Designing a Minibinder for the Strand Edge of a HIT Domain Protein

An exposed β-strand presents backbone groups that need hydrogen-bond partners, and a binder that displaces water from them must supply replacements. At this site on a HIT domain-containing protein from the Parcubacteria group, the strand lies between a basic loop and a helix that mixes hydrophobic side chains with lysines, so a binder also faces oily surface and positive charge side by side.

Target sequence: MLSAMKQLVNIAHARNNKKLYKKIQEDKVCPFCVDFSKKRTSFQYHTKPAIVHGTHWVVTENLDPYKGTTHHFMFVHRKHIESFSQLKPKALTELVSIIKKLEKKFSLPAGVFLLRFGDTNYTGGSVTHLHAHFVLGVKKTKKNNDPLLLFAGYKKAGK

Starting binder, 63 residues: SEELIEELKEKLREAKGGDELEVVEEFMDEYEEEFDMVMYDPKNGNFTVWDPDDNAYEIRKDD

In silico complex, binder last:
Amino acid sequence: MLSAMKQLVNIAHARNNKKLYKKIQEDKVCPFCVDFSKKRTSFQYHTKPAIVHGTHWVVTENLDPYKGTTHHFMFVHRKHIESFSQLKPKALTELVSIIKKLEKKFSLPAGVFLLRFGDTNYTGGSVTHLHAHFVLGVKKTKKNNDPLLLFAGYKKAGK
Amino acid sequence: SEELIEELKEKLREAKGGDELEVVEEFMDEYEEEFDMVMYDPKNGNFTVWDPDDNAYEIRKDD
């Protein structure tokens, strides 16, 4: 095969689990399609149970939560799309409904919602299959004043 | 509907060995127009199911 027409996983951007990402790359599959596009009771790559099963989204706890978070949920779109503009209106309605339910279930006082899309060389994302992160750190106090940092992309040269 | 929830509870009572998620997902797929989503709590094994009108139905592990 001349090349993969589209990169499924950017292993250079994996923060941890390099061995798992190498296996995924060797298998030449999208790990989220394998685990979350169909109804499954066990996952090939994800090792925690899904906590929300919607029509458009599956929500699970992140395997590798960002350091300093008290909660980190991953929202995986069931169909393999790679752009925010490919979301249907019903998928957005469901997303809001899921977040409302999570806030109530887990007594969440706040959240940061992050959705990277498009070329991972701009965003720093690892998996091109559209997914989002809901993260929450601790309340700011005199003792807890170290900000939670998230990658949003890369600076222009000379900044 | 409450009738479908009781049917789901019966199917869950028949399930064993951690098949409960598969039972719920298959049921939700069969009755796609009757239910919107399911939430699973891994700490206690309970499910919450919502219909399209956002009515919640709790299904406890021992129901």

All structures and changes in binding described here were computed, and none was measured experimentally.

In the starting model, the binder's first strand paired with the target strand, while its second helix lay against the basic loop. Each mutant made one edit to the parent sequence, meaning the best design up to that point.

The first mutant carried D41E, in the binder's first strand, where the aspartate formed a salt bridge with target K105. Predicted affinity fell. The glutamate could not be placed reliably, so its contacts offered no explanation. Since the charge was unchanged, the extra methylene may have been a poor fit.

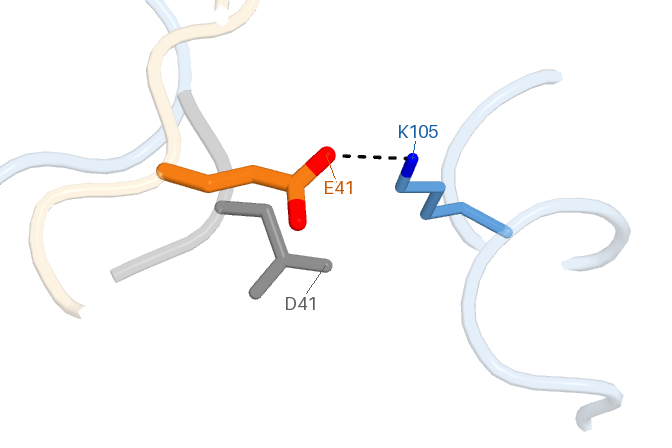
Binder edit D41E, with the old side chain in gray, the new one in orange and target K105 in blue. Throughout, dashed lines are the polar contacts of just the one model drawn; the discussion ignores those that don't recur across predictions.

E22Q replaced a glutamate in the binder's second helix that rested against target T41. Predicted affinity stayed about the same, and the edit was not kept. Glutamine touched T41 as well, suggesting that this contact did not need a negative charge. Elsewhere, binder L21 and M39 gained contacts while binder D41 lost its salt bridge.

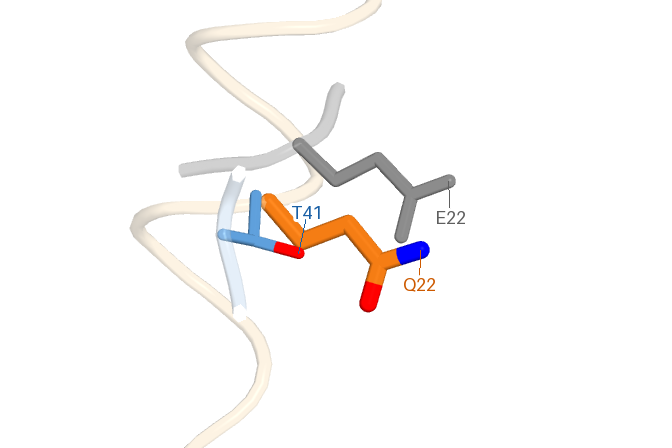
Binder edit E22Q beside target T41.

In the second strand, W50F changed a tryptophan that lay against target K101. This mutant was expected to be a stronger binder, and it became the parent sequence. Phenylalanine kept the contact with K101, and binder E25 gained a salt bridge to target R78. A single ring was apparently enough to meet the lysine's hydrocarbon stem, although the local contacts did not show why it was preferred.

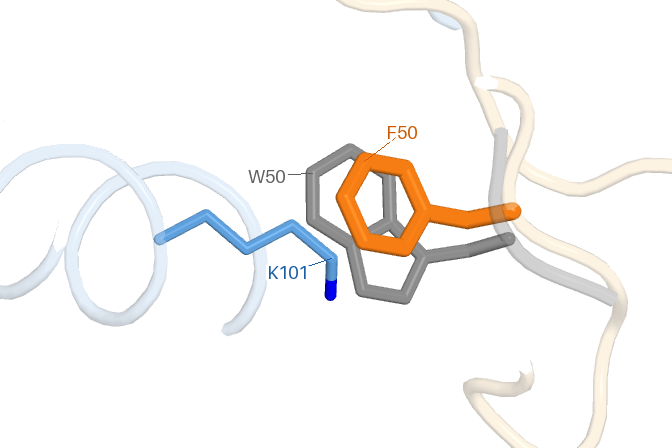
Binder edit W50F with target K101.

E22K reversed the charge of the second-helix glutamate, which now only grazed target T41. Predicted affinity rose, and the edit joined W50F in the parent sequence. Lysine made equally little contact, but binder E25 left target R78 to lie against target R40 and hydrogen-bond to its backbone. The benefit may therefore have been indirect, arising from how the helix met the loop.

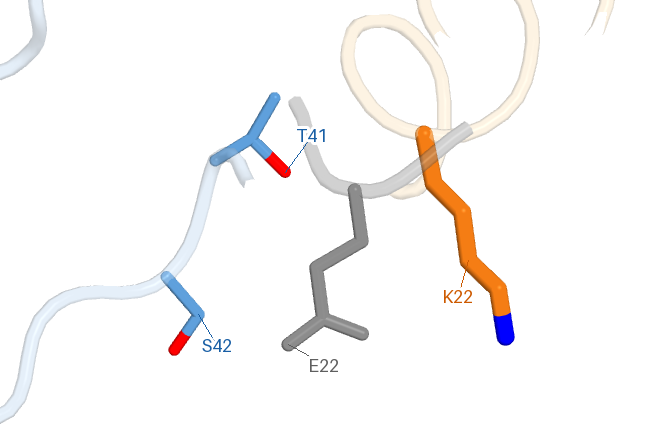
Binder edit E22K near target T41 and S42.

M39F put an aromatic ring in the first strand, where methionine nestled among target V52, K101 and K105. The result was expected to be a weaker binder and was discarded. Phenylalanine kept those partners and also reached target L102, but binder M37 lost touch with V52 and binder D41 no longer lay along K105. The rigid ring probably made room for itself at its neighbors' expense.

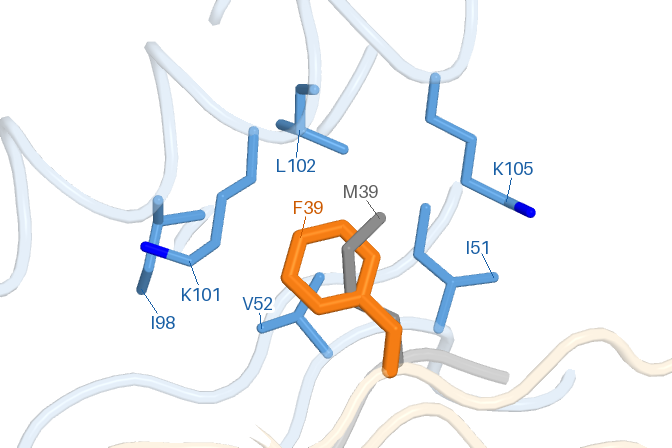
Binder edit M39F among target V52, K101, L102 and K105.

D41K placed a positive charge where the first-strand aspartate had paired with target K105. Predicted affinity fell sharply, so aspartate stayed. The new lysine hardly met K105, and binder Y40 shifted from target P49 to H53. Replacing an attraction with a repulsion was the likely cause, and new backbone hydrogen bonds between binder D36 and target T55 did not compensate.

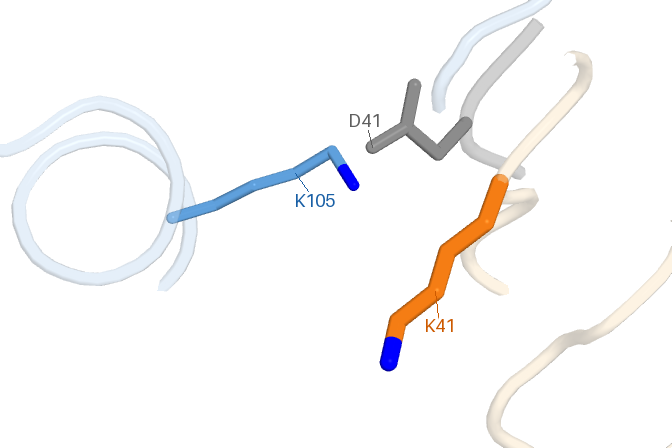
Binder edit D41K with target K105.

D36P altered the loop leading into the first strand, where aspartate only brushed target H53, G54 and T55. Predicted affinity rose greatly, and the parent sequence became E22K/D36P/W50F. The backbone of P36 formed a hydrogen bond to target K39. In the binder's second helix, M28 also met K39, while E25 and the backbone of L21 hydrogen-bonded to target T41, with E25 giving up its bond to target R40. Proline restricts backbone rotation, and it may have held the loop in a shape that seated helix and strand together.

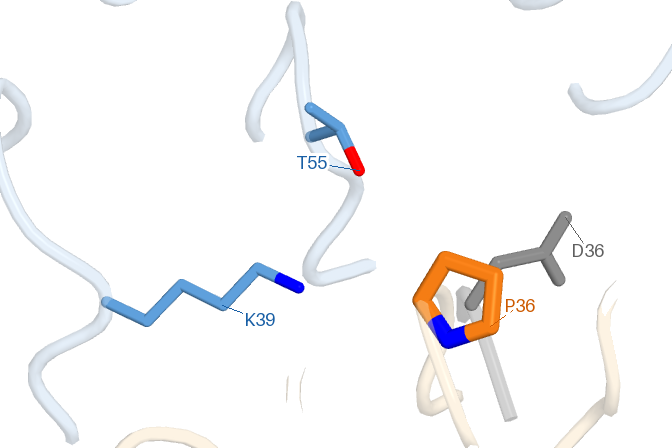
Binder edit D36P with target K39 and T55.

E25L made a second-helix position hydrophobic, removing a glutamate that touched target R40 and hydrogen-bonded to target T41. A weaker binder was predicted, and the parent sequence stood. Leucine contacted target K39, R40 and H53, but its side chain could form no hydrogen bond. The bonds from binder L21 to target T41 and from binder E32 to target T55 also disappeared, losses that seemingly outweighed new polar contacts elsewhere.

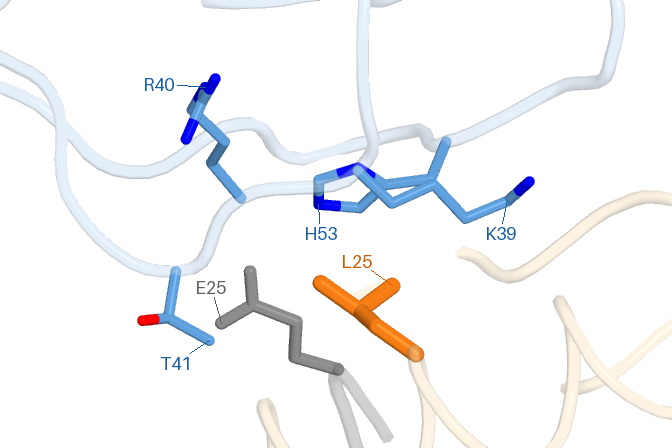
Binder edit E25L with target K39, R40, T41 and H53.

I59V trimmed a third-strand isoleucine that had no lasting contact with the target. Predicted affinity was essentially unchanged, and isoleucine was retained. Valine likewise stayed clear of the interface, which was probably why the missing carbon mattered little.

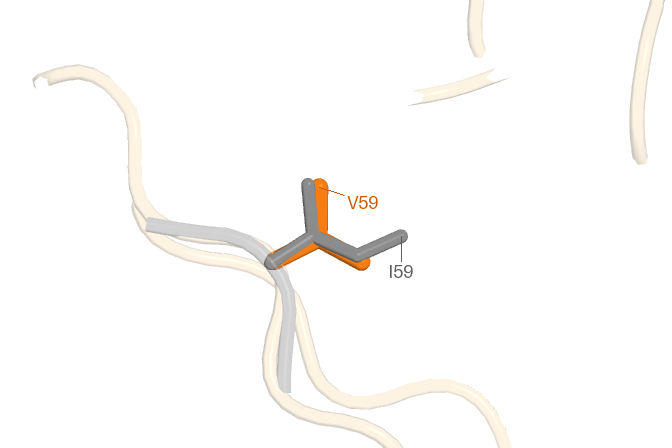
Binder edit I59V, with no target residue near enough to draw.

M39I substituted a branched side chain for the first-strand methionine lying against target V52, K101 and K105. Predicted affinity dropped, and the edit was set aside. Isoleucine touched the same residues, yet binder E25 and E32 lost their hydrogen bonds to target T41 and T55, respectively. Hydrophobicity alone seemed insufficient here, perhaps because branching near the backbone changed how the binder sat.

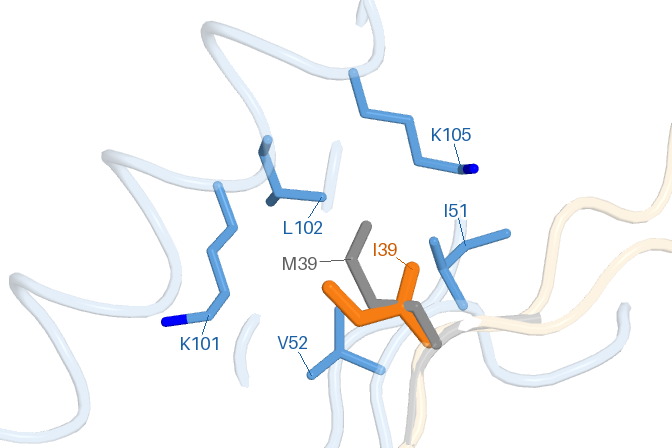
Binder edit M39I among target V52, K101 and K105.

M39E exchanged the same methionine, between the target's valine and lysines, for an acid. This mutant was expected to bind more weakly and was not carried forward. Glutamate touched only target K101 and formed no salt bridge with either lysine. The position probably faced the hydrocarbon parts of those lysines, which together with target V52 would make a poor home for a carboxylate.

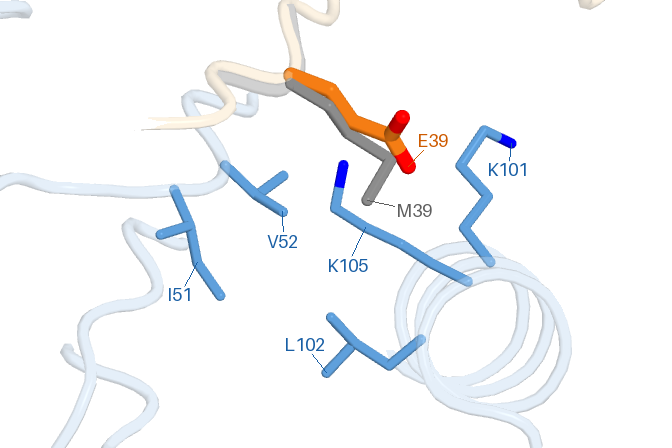
Binder edit M39E among target V52, K101 and K105.

M28S shortened a second-helix methionine that leaned on target K39 and H53. A much weaker binder was predicted, so methionine remained. Serine hydrogen-bonded to K39 but did not reach H53, and the backbone bonds from binder L21 to target T41 and from binder P36 to K39 were lost. The long nonpolar side chain had probably supported the surrounding polar contacts.

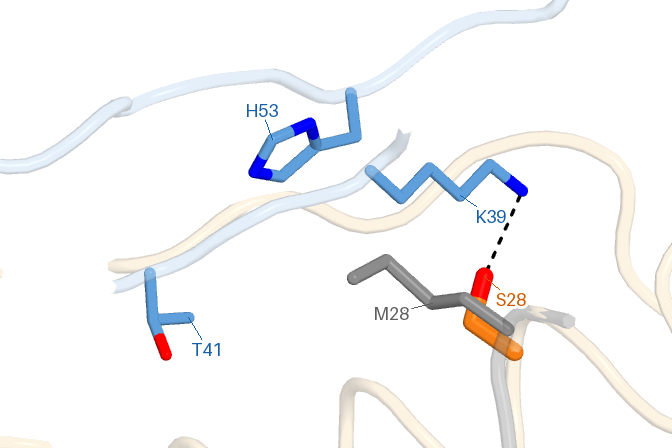
Binder edit M28S with target K39, T41 and H53.

E25Y introduced a ring in place of the helix glutamate that met target R40 and bonded to target T41. Predicted affinity fell steeply, and the mutant was dropped. Tyrosine spread across target K39, R40, T41 and H53 and hydrogen-bonded to the histidine. As with leucine, however, binder L21 and E32 lost their hydrogen bonds and binder M28 lost H53. Both replacements may have competed with M28 for that histidine while loosening the hold on T41.

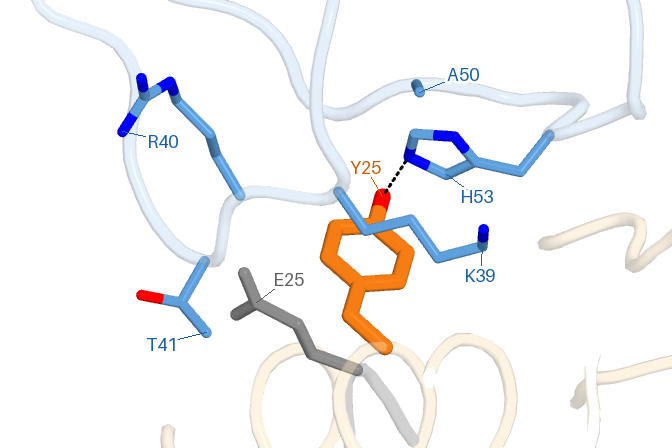
Binder edit E25Y with target K39, R40, T41 and H53.

P42S changed the loop just after the first strand, where proline sat against target P49 and I51. Predicted affinity declined, leaving the parent sequence as it was. Serine lost I51 and only skimmed P49. A small polar residue presumably covered this hydrophobic patch poorly, and it may also have made the loop more flexible.

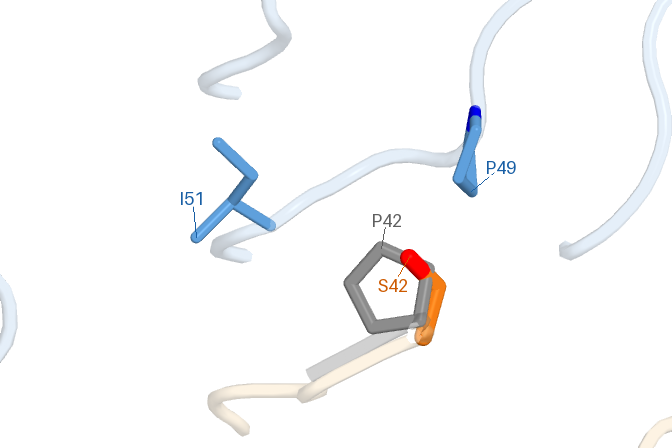
Binder edit P42S beside target P49 and I51.

Y40F removed the hydroxyl from a first-strand tyrosine that touched target P49 and paired through its backbone with target I51. The mutant was expected to bind about as well as the parent sequence and was not adopted. Phenylalanine preserved the backbone bond and lay against I51 and target H53, amid gains and losses elsewhere. The hydroxyl thus appeared dispensable.

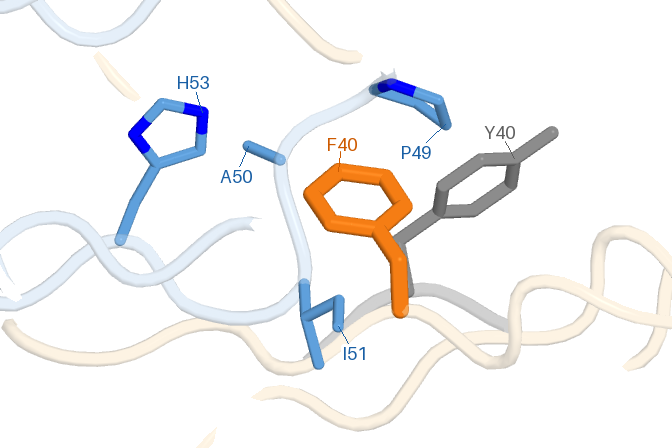
Binder edit Y40F with target P49, I51 and H53.

M37W enlarged a first-strand methionine that reached target V52, E94, I98 and K101. Predicted affinity fell, and the edit was rejected. Tryptophan met target G54 and hydrogen-bonded to E94, but abandoned V52, I98 and K101. The indole was probably too bulky for the space between the target's strand and helix.

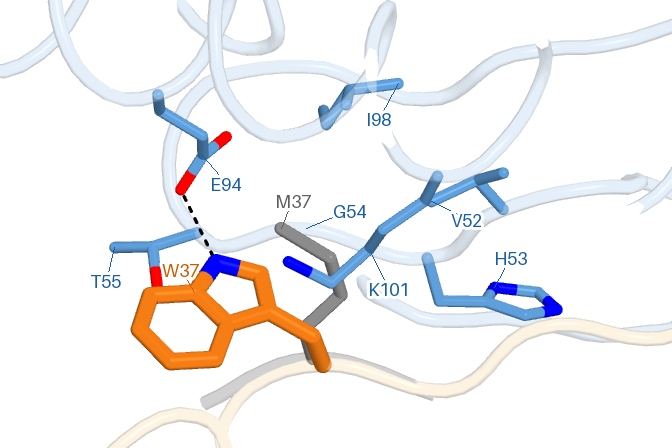
Binder edit M37W with target V52, G54, E94, I98 and K101.

V38P replaced a first-strand valine whose backbone hydrogen-bonded to that of target H53. This mutant was expected to be a far weaker binder, and valine was kept. The model gave no trustworthy placement for the proline, so the reason could only be inferred. Proline lacks an amide hydrogen and fits poorly within a paired strand, so the residue that suited the loop at binder position 36 probably disrupted the pairing here.

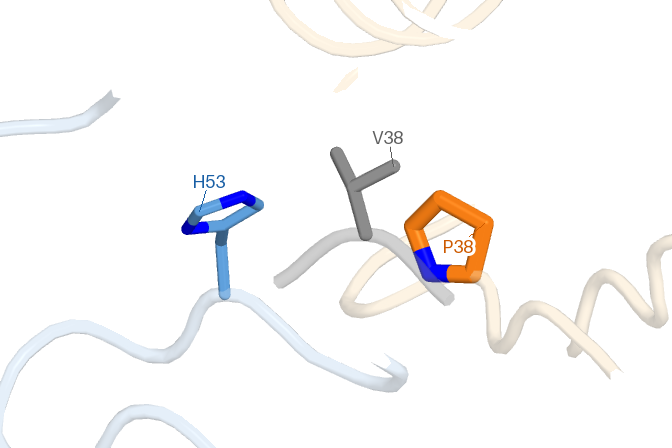
Binder edit V38P with target H53.

D41E was tried again, now in the E22K/D36P/W50F parent sequence, where the aspartate still formed its salt bridge with target K105. Predicted affinity again fell, and aspartate was retained. This time glutamate kept both the contact and the salt bridge, while binder E32 traded its hydrogen bond to target T55 for a salt bridge to target R78. These contacts did not clearly explain the loss, though both D41E mutants pointed to a preference for the shorter acid.

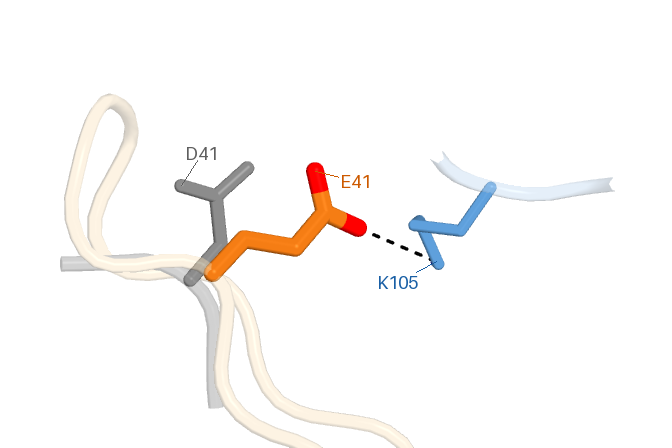
Binder edit D41E beside target K105.

The best design overall was E22K/D36P/W50F. Its interface was modelled with confidence, and it was expected to be a much stronger binder than the starting design.

Final binder: SEELIEELKEKLREAKGGDELKVVEEFMDEYEEEFPMVMYDPKNGNFTVFDPDDNAYEIRKDD

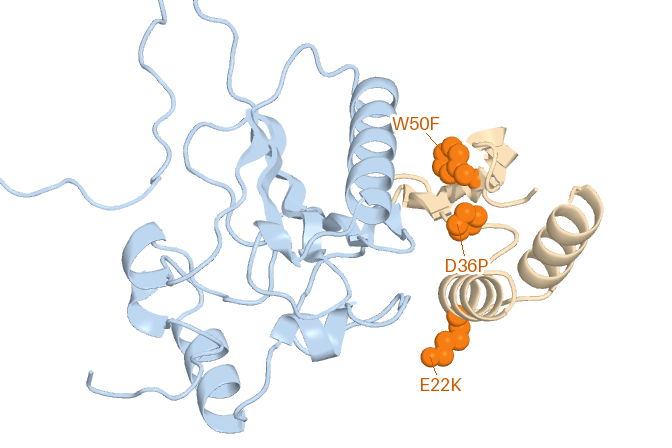
The final complex, with the target in pale blue, the binder in pale orange and the side chains changed by E22K/D36P/W50F as orange spheres.

For this target, the predictions favor a binder strand whose backbone at positions 38 and 40 pairs with target H53 and I51, with either tyrosine or phenylalanine at 40. Flexible methionines at binder positions 37 and 39 suit the surface between target V52 and the neighboring helix, and binder P42 covers target P49 and I51. The helix lysines are best met with both nonpolar contact and short acids: binder F50 and D54 at target K101, and binder M39 and D41 at target K105.

Toward the target's basic loop, the predictions favor proline at binder position 36, methionine at 28, a glutamate at 25 that can hydrogen-bond to target T41, and lysine at the peripheral position 22. They disfavor proline at 38 within the paired strand, a positive charge or longer acid at 41, and serine at 28 or 42. They also argue against a branched or acidic residue at 39, bulky rings at 37 or 39, and leucine or tyrosine at 25, even where the new side chain touches more of the target.